# An antibody Fv against a RelE/ParE family toxin

The chemical problem at this site was to cover hydrophobic side chains that lay among lysines, an arginine and polar groups. Burying a leucine generally pays, whereas burying a charge without a partner is costly, and here the two sat side by side. The target was a type II toxin-antitoxin system RelE/ParE family toxin from Pseudomonadota, and the binder was an antibody Fv. All the structures and binding effects described here were computed, and none was measured.

Target sequence: MKNFKFINKQSHKEFKTLPETIRIRFANDLNAICQNKAPFSKFKHLKESVGIGAIELIENGRPAFRTIYVAKFQNTVFILHSFTKTTNGVDKKAMAIAKKRYKLISLV

Starting design: VH: QVQLQHSGGGLEQPGGSLRISCAASGFTSNSYAMSWVRQAPGKGLQWVSTINGLFGETHYADSVRGRFTVSRDTSKNMVYLQMNSLRVEDTALYYCVKFQKQDSFWGQGTLVTVSS VL: DIQMTQSPATLSVSPGETVTLSCRASQSVEDNLAWYRHKAGQAPMILVSGADDRASGAPARFSGSGYGTEFTLTITSLQSEDFAVYYCLQFSDMRFTFGQGTKVEVK

In silico complex, binder last:
Amino acid sequence: MKNFKFINKQSHKEFKTLPETIRIRFANDLNAICQNKAPFSKFKHLKESVGIGAIELIENGRPAFRTIYVAKFQNTVFILHSFTKTTNGVDKKAMAIAKKRYKLISLV
Amino acid sequence: QVQLQHSGGGLEQPGGSLRISCAASGFTSNSYAMSWVRQAPGKGLQWVSTINGLFGETHYADSVRGRFTVSRDTSKNMVYLQMNSLRVEDTALYYCVKFQKQDSFWGQGTLVTVSS
Amino acid sequence: DIQMTQSPATLSVSPGETVTLSCRASQSVEDNLAWYRHKAGQAPMILVSGADDRASGAPARFSGSGYGTEFTLTITSLQSEDFAVYYCLQFSDMRFTFGQGTKVEVK
Repeated sequence: MKNFKFINKQSHKEFKTLPETIRIRFANDLNAICQNKAPFSKFKHLKESVGIGAIELIENGRPAFRTIYVAKFQNTVFILHSFTKTTNGVDKKAMAIAKKRYKLISLV
Repeated sequence: QVQLQHSGGGLEQPGGSLRISCAASGFTSNSYAMSWVRQAPGKGLQWVSTINGLFGETHYADSVRGRFTVSRDTSKNMVYLQMNSLRVEDTALYYCVKFQKQDSFWGQGTLVTVSS
Repeated sequence: DIQMTQSPATLSVSPGETVTLSCRASQSVEDNLAWYRHKAGQAPMILVSGADDRASGAPARFSGSGYGTEFTLTITSLQSEDFAVYYCLQFSDMRFTFGQGTKVEVK
């Protein structure tokens, strides 16, 4: 069973700011991932935009929501970035944030 | 218990080369970012270089890029800094550092002196 | 490269005073900032990380604040061991940039 961490305080605040129903759904996904099970929500690999093992959990809707995590290292699920999706294409700002935070794993 | 033990300092001439070493114990250094930080006489702390075994990356301060190489020997849990084309301004006490978000572990430092 | 600028360069104060040290980054480092106290002949001691998280083992009189580019360290009721040099350190980009330091000295 893996440990669970937010990479920093800002990633924690972002997650807590998600609407309650979305937060509960993503929390259930993350709990499954800590048990080495697949998430319930749709997901997307972010190897090129963020890094190896980075995955985006997807909650579509109006508005749509995302949470980016990595479970590949240190027997830990790291939550990198949670955000509201406001565009249909790649959110370059969100990917840049997650990519910088991904590297912080080596400090935890 | 984390411990960082230095070796390899000394006196060199400008243009010379020197390798300094850091022996890590109490953890596996290749799973973490390991850094070199130096302090010149009468100056503040200056980051020099980092080797990140977790992501296979090295990083260098602009003042040493192209001259210094950070490396490791995982079988000996050692971190190295190869310093080439030494300059007088490289004279400093060099620390091996394990940076963590909530803590940092520093070796005792090794003195490198560059003078004619 | 990210530059870290500390102010003031030197602060002359008496024991028991409350002081505030400042650190400015040339671009956002989010909350990826730590404060260190460095006494001559000793290893630097981490006081605060994540901008406002007091480090394990750091005295309660130390507190940090800030986000992005502007950060402060507050020391309430200065003790004799607090007369030292203080550094901020940003680690947002794995390049671990220190400020130039603030020397806190006895008046």

Numbering is sequential along each chain rather than by an antibody scheme. Binder residues carry a VH or VL label, and all other residues belong to the target.

The site joined both ends of the target chain. In the starting model, CDR-L1 and CDR-L2 met N8, K9 and Q10 near the N-terminus. CDR-H2 lay against F73 and the helix running from R101 to S106, while CDR-H3 and CDR-L3 converged on L107 just beyond it.

## The contacts at N8 and L107

The first variant, VL D31->L + VL F91->I, was predicted to impair binding severely. VL D31 had hydrogen-bonded to N8 and to the backbone of K9 and Q10, while VL F91 had rested against L107. The variant could not be placed reliably on the target, so its contacts were unknown. A leucine side chain cannot make hydrogen bonds, and isoleucine lacks the broad face of a ring, so either mutation could have been responsible. The starting design was kept.

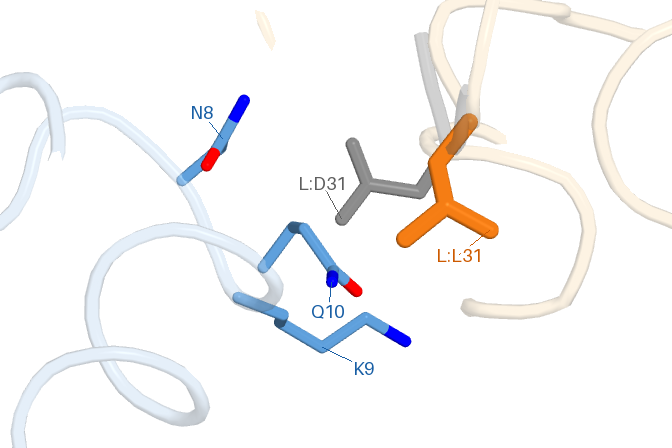
VL D31->L beside target N8, K9 and Q10, with the old side chain in gray, the new one in orange and target residues in blue, as in every close-up. Each close-up shows one of several predicted models, with close polar atoms joined by dashes; the text counts only contacts that most of the models share.

With VH K101->L, predicted affinity rose. The lysine in CDR-H3 had hydrogen-bonded to the backbone of I7, leaned on L107 and formed a backbone-to-backbone hydrogen bond with L107. Leucine gave up the bond to I7, preserved both interactions with L107 and added contact with V108. A nonpolar side chain probably suited this hydrophobic tail better than a positive charge on an already basic surface. This became the best design so far.

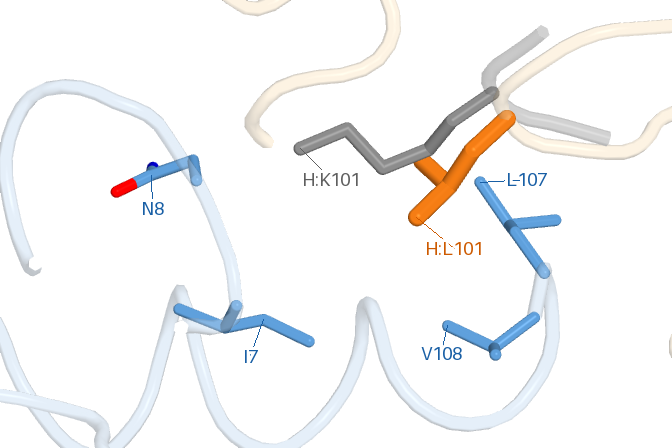
VH K101->L with target I7, N8, L107 and V108.

VH F99->R was computed to be highly unfavorable and was discarded. This CDR-H3 phenylalanine had only grazed L107, and the arginine variant gave no trustworthy model of the complex. So slight a contact did not explain the loss, though the ring may have supported the shape of the loop.

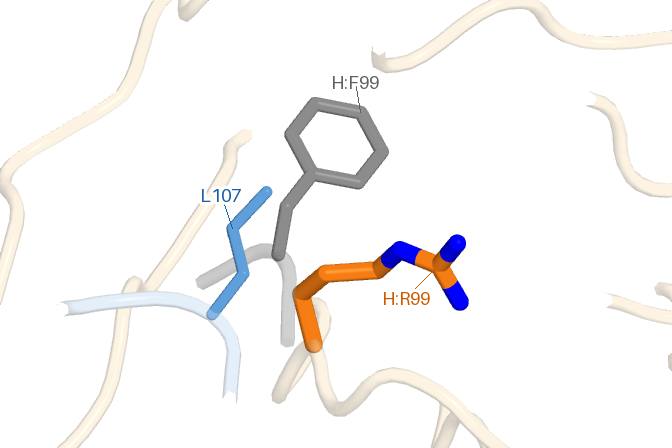
VH F99->R near target L107.

Predicted affinity also fell sharply with VL F91->D, which was not kept. In the best design so far, this CDR-L3 ring lay against both L104 and L107, whereas the aspartate variant had no dependable binding geometry. The likely reason was that a small charged group had replaced a large nonpolar surface facing leucines. The target's positive charge apparently did not make an acid welcome at this spot.

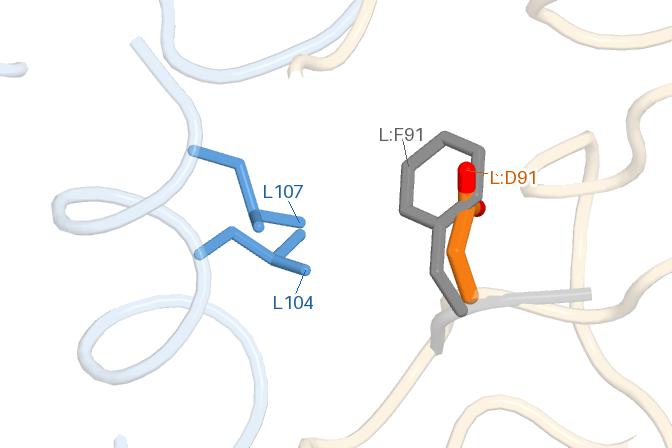
VL F91->D with target L104 and L107.

## Around the helix from R101 to S106

The variant VH Q100->T + VL N32->F was expected to be a much stronger binder. At VH 100, threonine brushed L107 just as glutamine had. The visible change was in CDR-L1, where VL N32 had scarcely reached N8 and L104, but phenylalanine settled against N8, R101 and L104. Elsewhere, VL M94 lost its contact with K103.

An aromatic ring can cover a leucine and lie along an arginine side chain, which made the phenylalanine a plausible source of the gain. Neither mutation was tested alone, however, so the credit belonged to the pair. Both were carried forward in the best design so far.

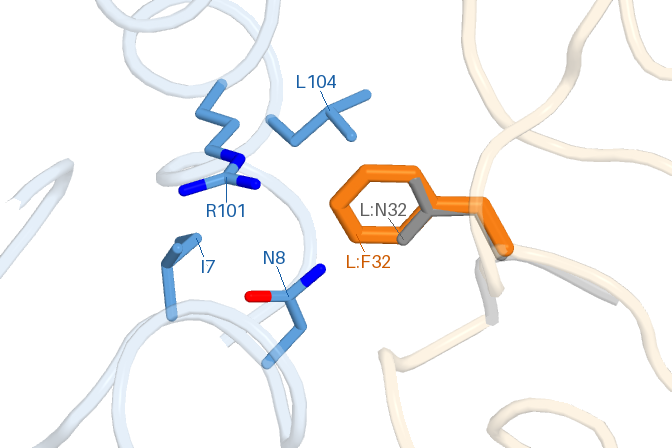
VL N32->F among target I7, N8, R101 and L104.

VL M94->Y caused a large decrease in predicted affinity. The CDR-L3 methionine had nestled against L104 and L107. Tyrosine kept those contacts, reached K103, and hydrogen-bonded to the S106 side chain and the backbone of K103 and S106. Meanwhile, VH N52 lost its own hydrogen bond to S106, and VH L101 lost a contact with I7. The bulky ring may have gained its interactions by disturbing its neighbors, a reminder to inspect the whole interface after a mutation. Methionine stayed.

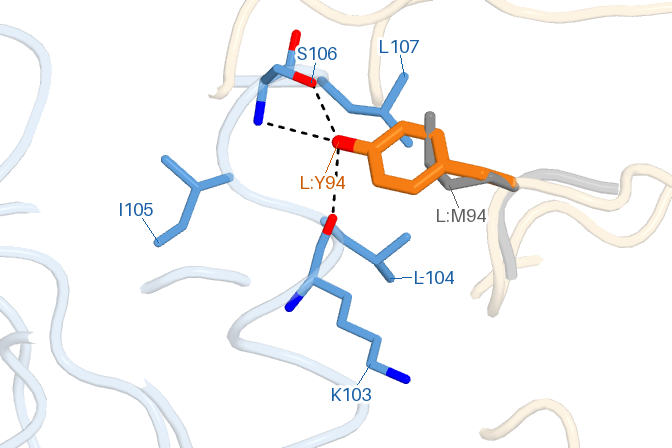
VL M94->Y alongside target K103, L104, I105, S106 and L107.

In CDR-H1, VH Y32->F was predicted to improve binding. Tyrosine had made only marginal contact with S106, while phenylalanine sat against Q74. A salt bridge between VH E57 and K103, seen in the starting model, reappeared, and VH L101 lost contact with I7. Better seating of the ring may have helped, although the contacts did not show why removing the hydroxyl should matter. The mutation joined the best design so far.

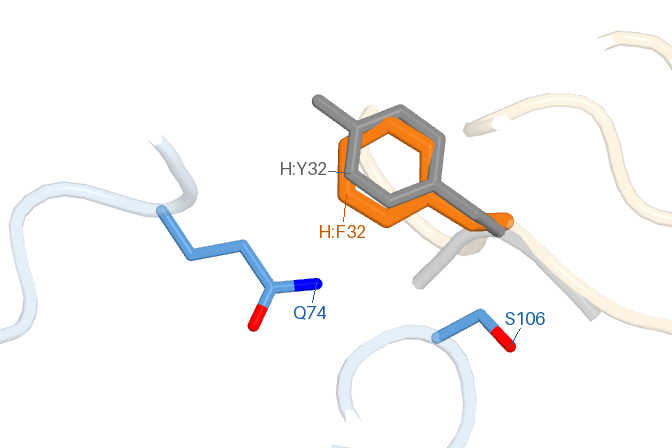
VH Y32->F with target Q74 and S106.

The variant carrying VL M94->K was expected to be a far weaker binder. Methionine had lain against L107, which lysine hardly reached. VH N52 still touched S106 but no longer hydrogen-bonded to it, VH L54 left I105, and VH F55 left Y102. New contacts from VH L101 to I7 and L104 evidently did not compensate. Taken with the tyrosine result, this suggested that the position needed a flexible, uncharged side chain of moderate size, and methionine was again retained.

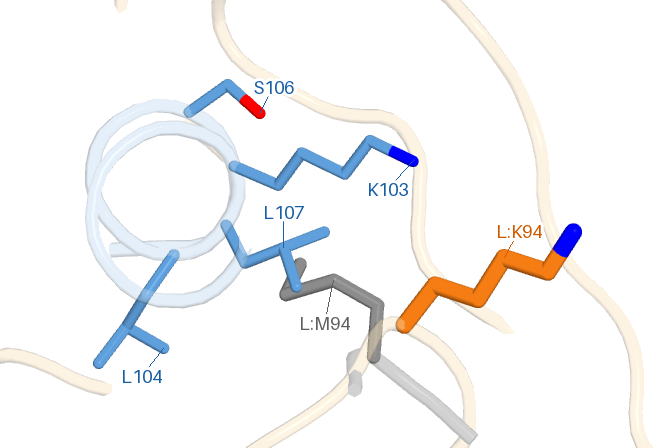
VL M94->K near target K103, L104, S106 and L107.

VH N52->D left predicted affinity essentially unchanged. Aspartate made a hydrogen bond to S106, as asparagine had, and nearby VH F55 gained contact with that serine. The two side chains are similar in shape and both accept hydrogen bonds, which seemed to matter more here than charge. The best design so far kept its asparagine.

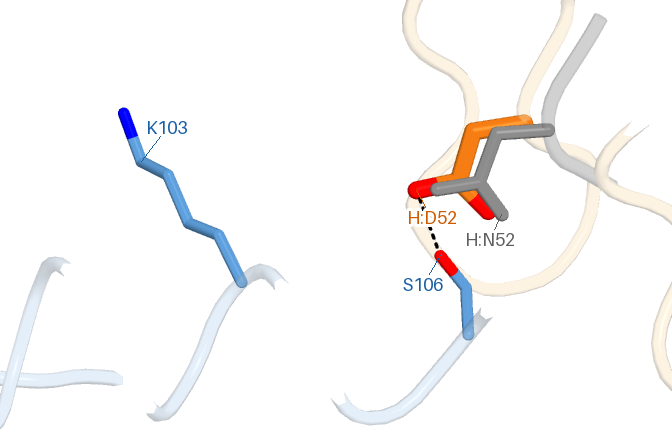
VH N52->D with target K103 and S106.

## The basic rim and the CDR-H2 patch

Predicted affinity increased with VH F32->Y + VH Q102->E. The restored tyrosine rested against Q74, as phenylalanine had, so that contact was open to either ring. In CDR-H3, glutamine had only skimmed K5, whereas glutamate formed a salt bridge with it. VH K98 also gained a hydrogen bond to the backbone of V108.

Pairing an acid with K5 was the more plausible explanation, since the tyrosine merely reversed an earlier favorable mutation, but the glutamate was never tested alone. Both mutations went into the best design so far.

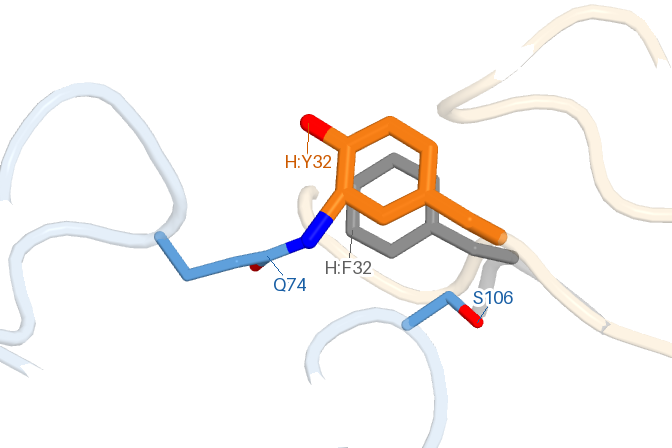
VH F32->Y with target Q74 and S106.

VH Y32->R + VH F55->L was computed to be strongly unfavorable. Arginine lost the ring's contact with Q74 and only just reached S106. In CDR-H2, VH F55 had spanned Y102, K103 and I105, but leucine held only K103. VH K98 lost its hydrogen bond to V108, although VH L101 gained contact there. Both mutations removed aromatic surface from the interface, and their shares of the loss could not be separated. Neither was kept.

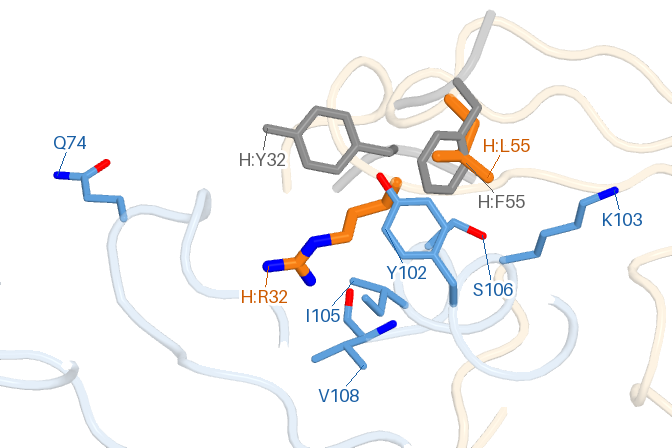
VH F55->L and VH Y32->R with target Q74, Y102, K103, I105, S106 and V108.

For VL D52->S, predicted binding was about the same as before. The CDR-L2 salt bridge to K9 became a hydrogen bond, and VH F55 picked up contact with F73. The neighboring VL D53 also paired with K9, which may have made a second charge dispensable. With no gain, the aspartate remained.

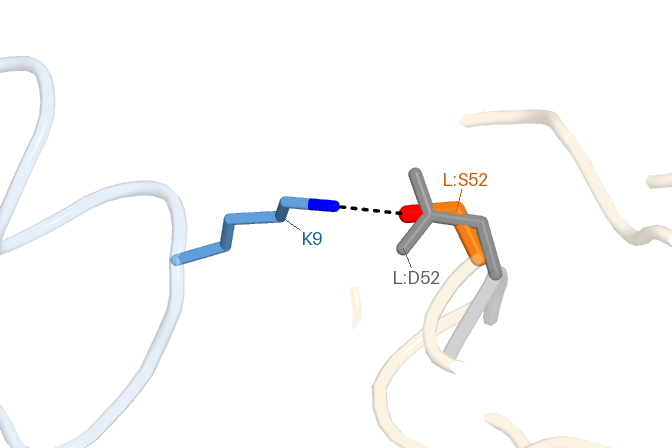
VL D52->S beside target K9.

Combining VH F55->L + VL E30->K lowered predicted affinity steeply, and the pair was dropped. VL E30 had hydrogen-bonded to N8 and formed a salt bridge with R101, while VH F55 had covered Y102, K103 and I105. The variant's position on the target was too uncertain to assign contacts. A lysine facing R101 would be expected to repel it, but the leucine had already appeared in another unfavorable pair, so the charge reversal could not take the blame alone.

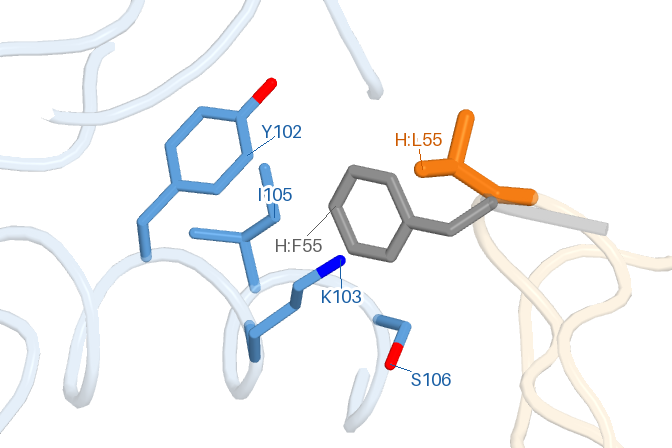
VH F55->L with target Y102, K103, I105 and S106, with the variant overlaid on the earlier design's pose.

## CDR-H3 and the light-chain acids

VH L101->A + VL D31->Y was predicted to impair binding greatly. VH L101 had contacted L107 through both side chain and backbone, and VL D31 had hydrogen-bonded to N8 and the backbone of Q10. No reliable complex emerged for the variant. Alanine could in principle keep a backbone bond but would cover little of L107, while tyrosine would be a bulky substitute for a compact acceptor. Either could have mattered, and both were set aside.

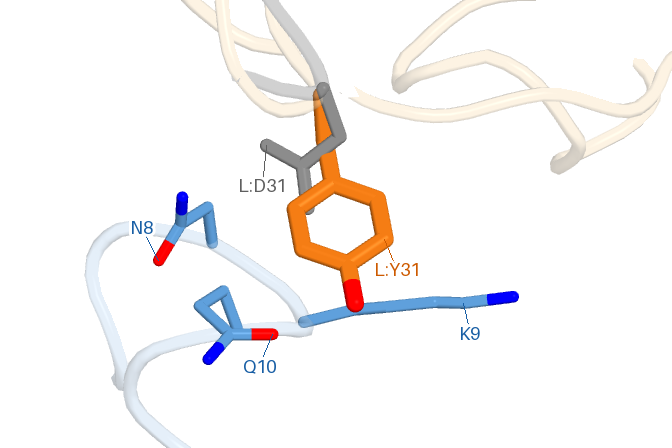
VL D31->Y near target N8, K9 and Q10, with the variant superimposed on the earlier design's pose.

The chemically conservative pair VL D31->N + VL D53->E was computed to be very unfavorable. VL D31 had engaged N8 and Q10, and VL D53 had lain against K9 in a salt bridge. The new contacts could not be modelled with confidence. Asparagine removes a charge and swaps an acceptor oxygen for a donor group, while glutamate keeps its charge but extends it farther. This region may therefore have required exact chemistry or reach, though the pair did not reveal which. Both aspartates stayed.

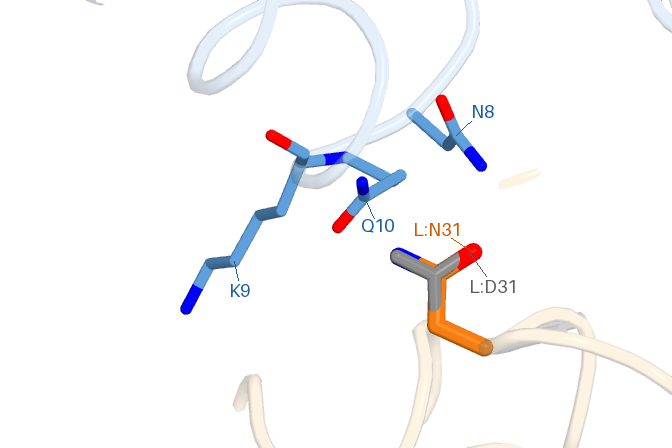
VL D31->N near target N8, K9 and Q10, with the variant placed on the earlier design's pose.

With VH F99->S, predicted affinity fell a long way, and the mutation was rejected. The phenylalanine's contact with L107 had again been slight, yet the serine variant could not be positioned convincingly. Since a large charged residue and a small polar one both fared badly, the ring probably had a structural role in the Fv that its target contacts did not show.

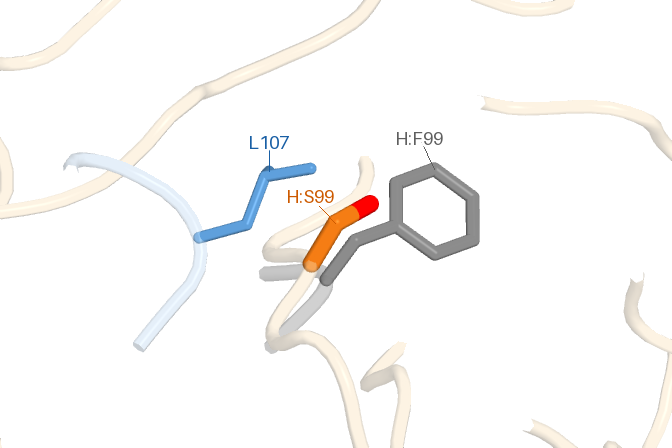
VH F99->S near target L107.

## What this target wants from a binder

The best design overall carried VH Q100->T + VH K101->L + VH Q102->E + VL N32->F, with VH 32 back at its original tyrosine. It was expected to be a much stronger binder than the start, and its interface was modelled with confidence. In that model, VH T100 rested against V108.

Final design: VH: QVQLQHSGGGLEQPGGSLRISCAASGFTSNSYAMSWVRQAPGKGLQWVSTINGLFGETHYADSVRGRFTVSRDTSKNMVYLQMNSLRVEDTALYYCVKFTLEDSFWGQGTLVTVSS VL: DIQMTQSPATLSVSPGETVTLSCRASQSVEDFLAWYRHKAGQAPMILVSGADDRASGAPARFSGSGYGTEFTLTITSLQSEDFAVYYCLQFSDMRFTFGQGTKVEVK

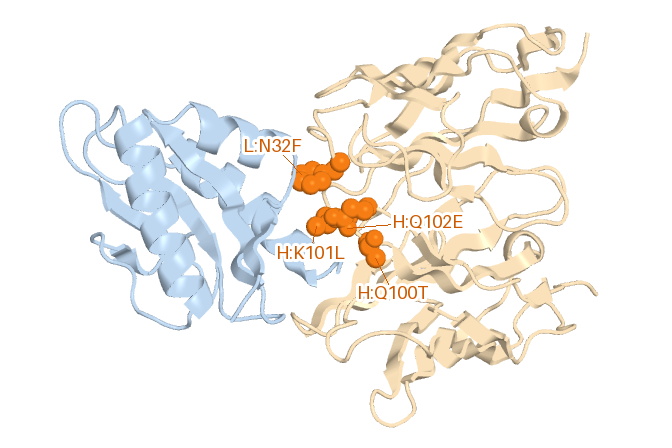
The whole final complex, with the target in pale blue, the binder in pale orange and the side chains that differ from the start as orange spheres.

The predictions favored a nonpolar center around L104, L107 and V108. That meant leucine at VH 101, methionine at VL 94, phenylalanine at VL 91, and phenylalanine at VL 32 together with threonine at VH 100. They also favored keeping VH F99 despite its slight contact. On the heavy-chain flank, the preferred designs had an aromatic ring at VH 32 by Q74, VH F55 along the helix, and a small hydrogen-bonding residue, asparagine or aspartate, at VH 52 for S106.

Around that center, the favored design placed acids opposite the target's positive charges: VH E102 at K5, VL D53 at K9, VL E30 at R101 and VH E57 at K103. The last was never varied, and the others changed only in pairs. VL D31 served N8 and the Q10 backbone, and every variant replacing it was predicted to bind far worse, though each carried a second mutation. VL 52 tolerated serine.

The predictions argued against putting charges into the hydrophobic center, crowding VL 94 with a ring, or stripping out aromatic side chains, even one that hardly contacted the target.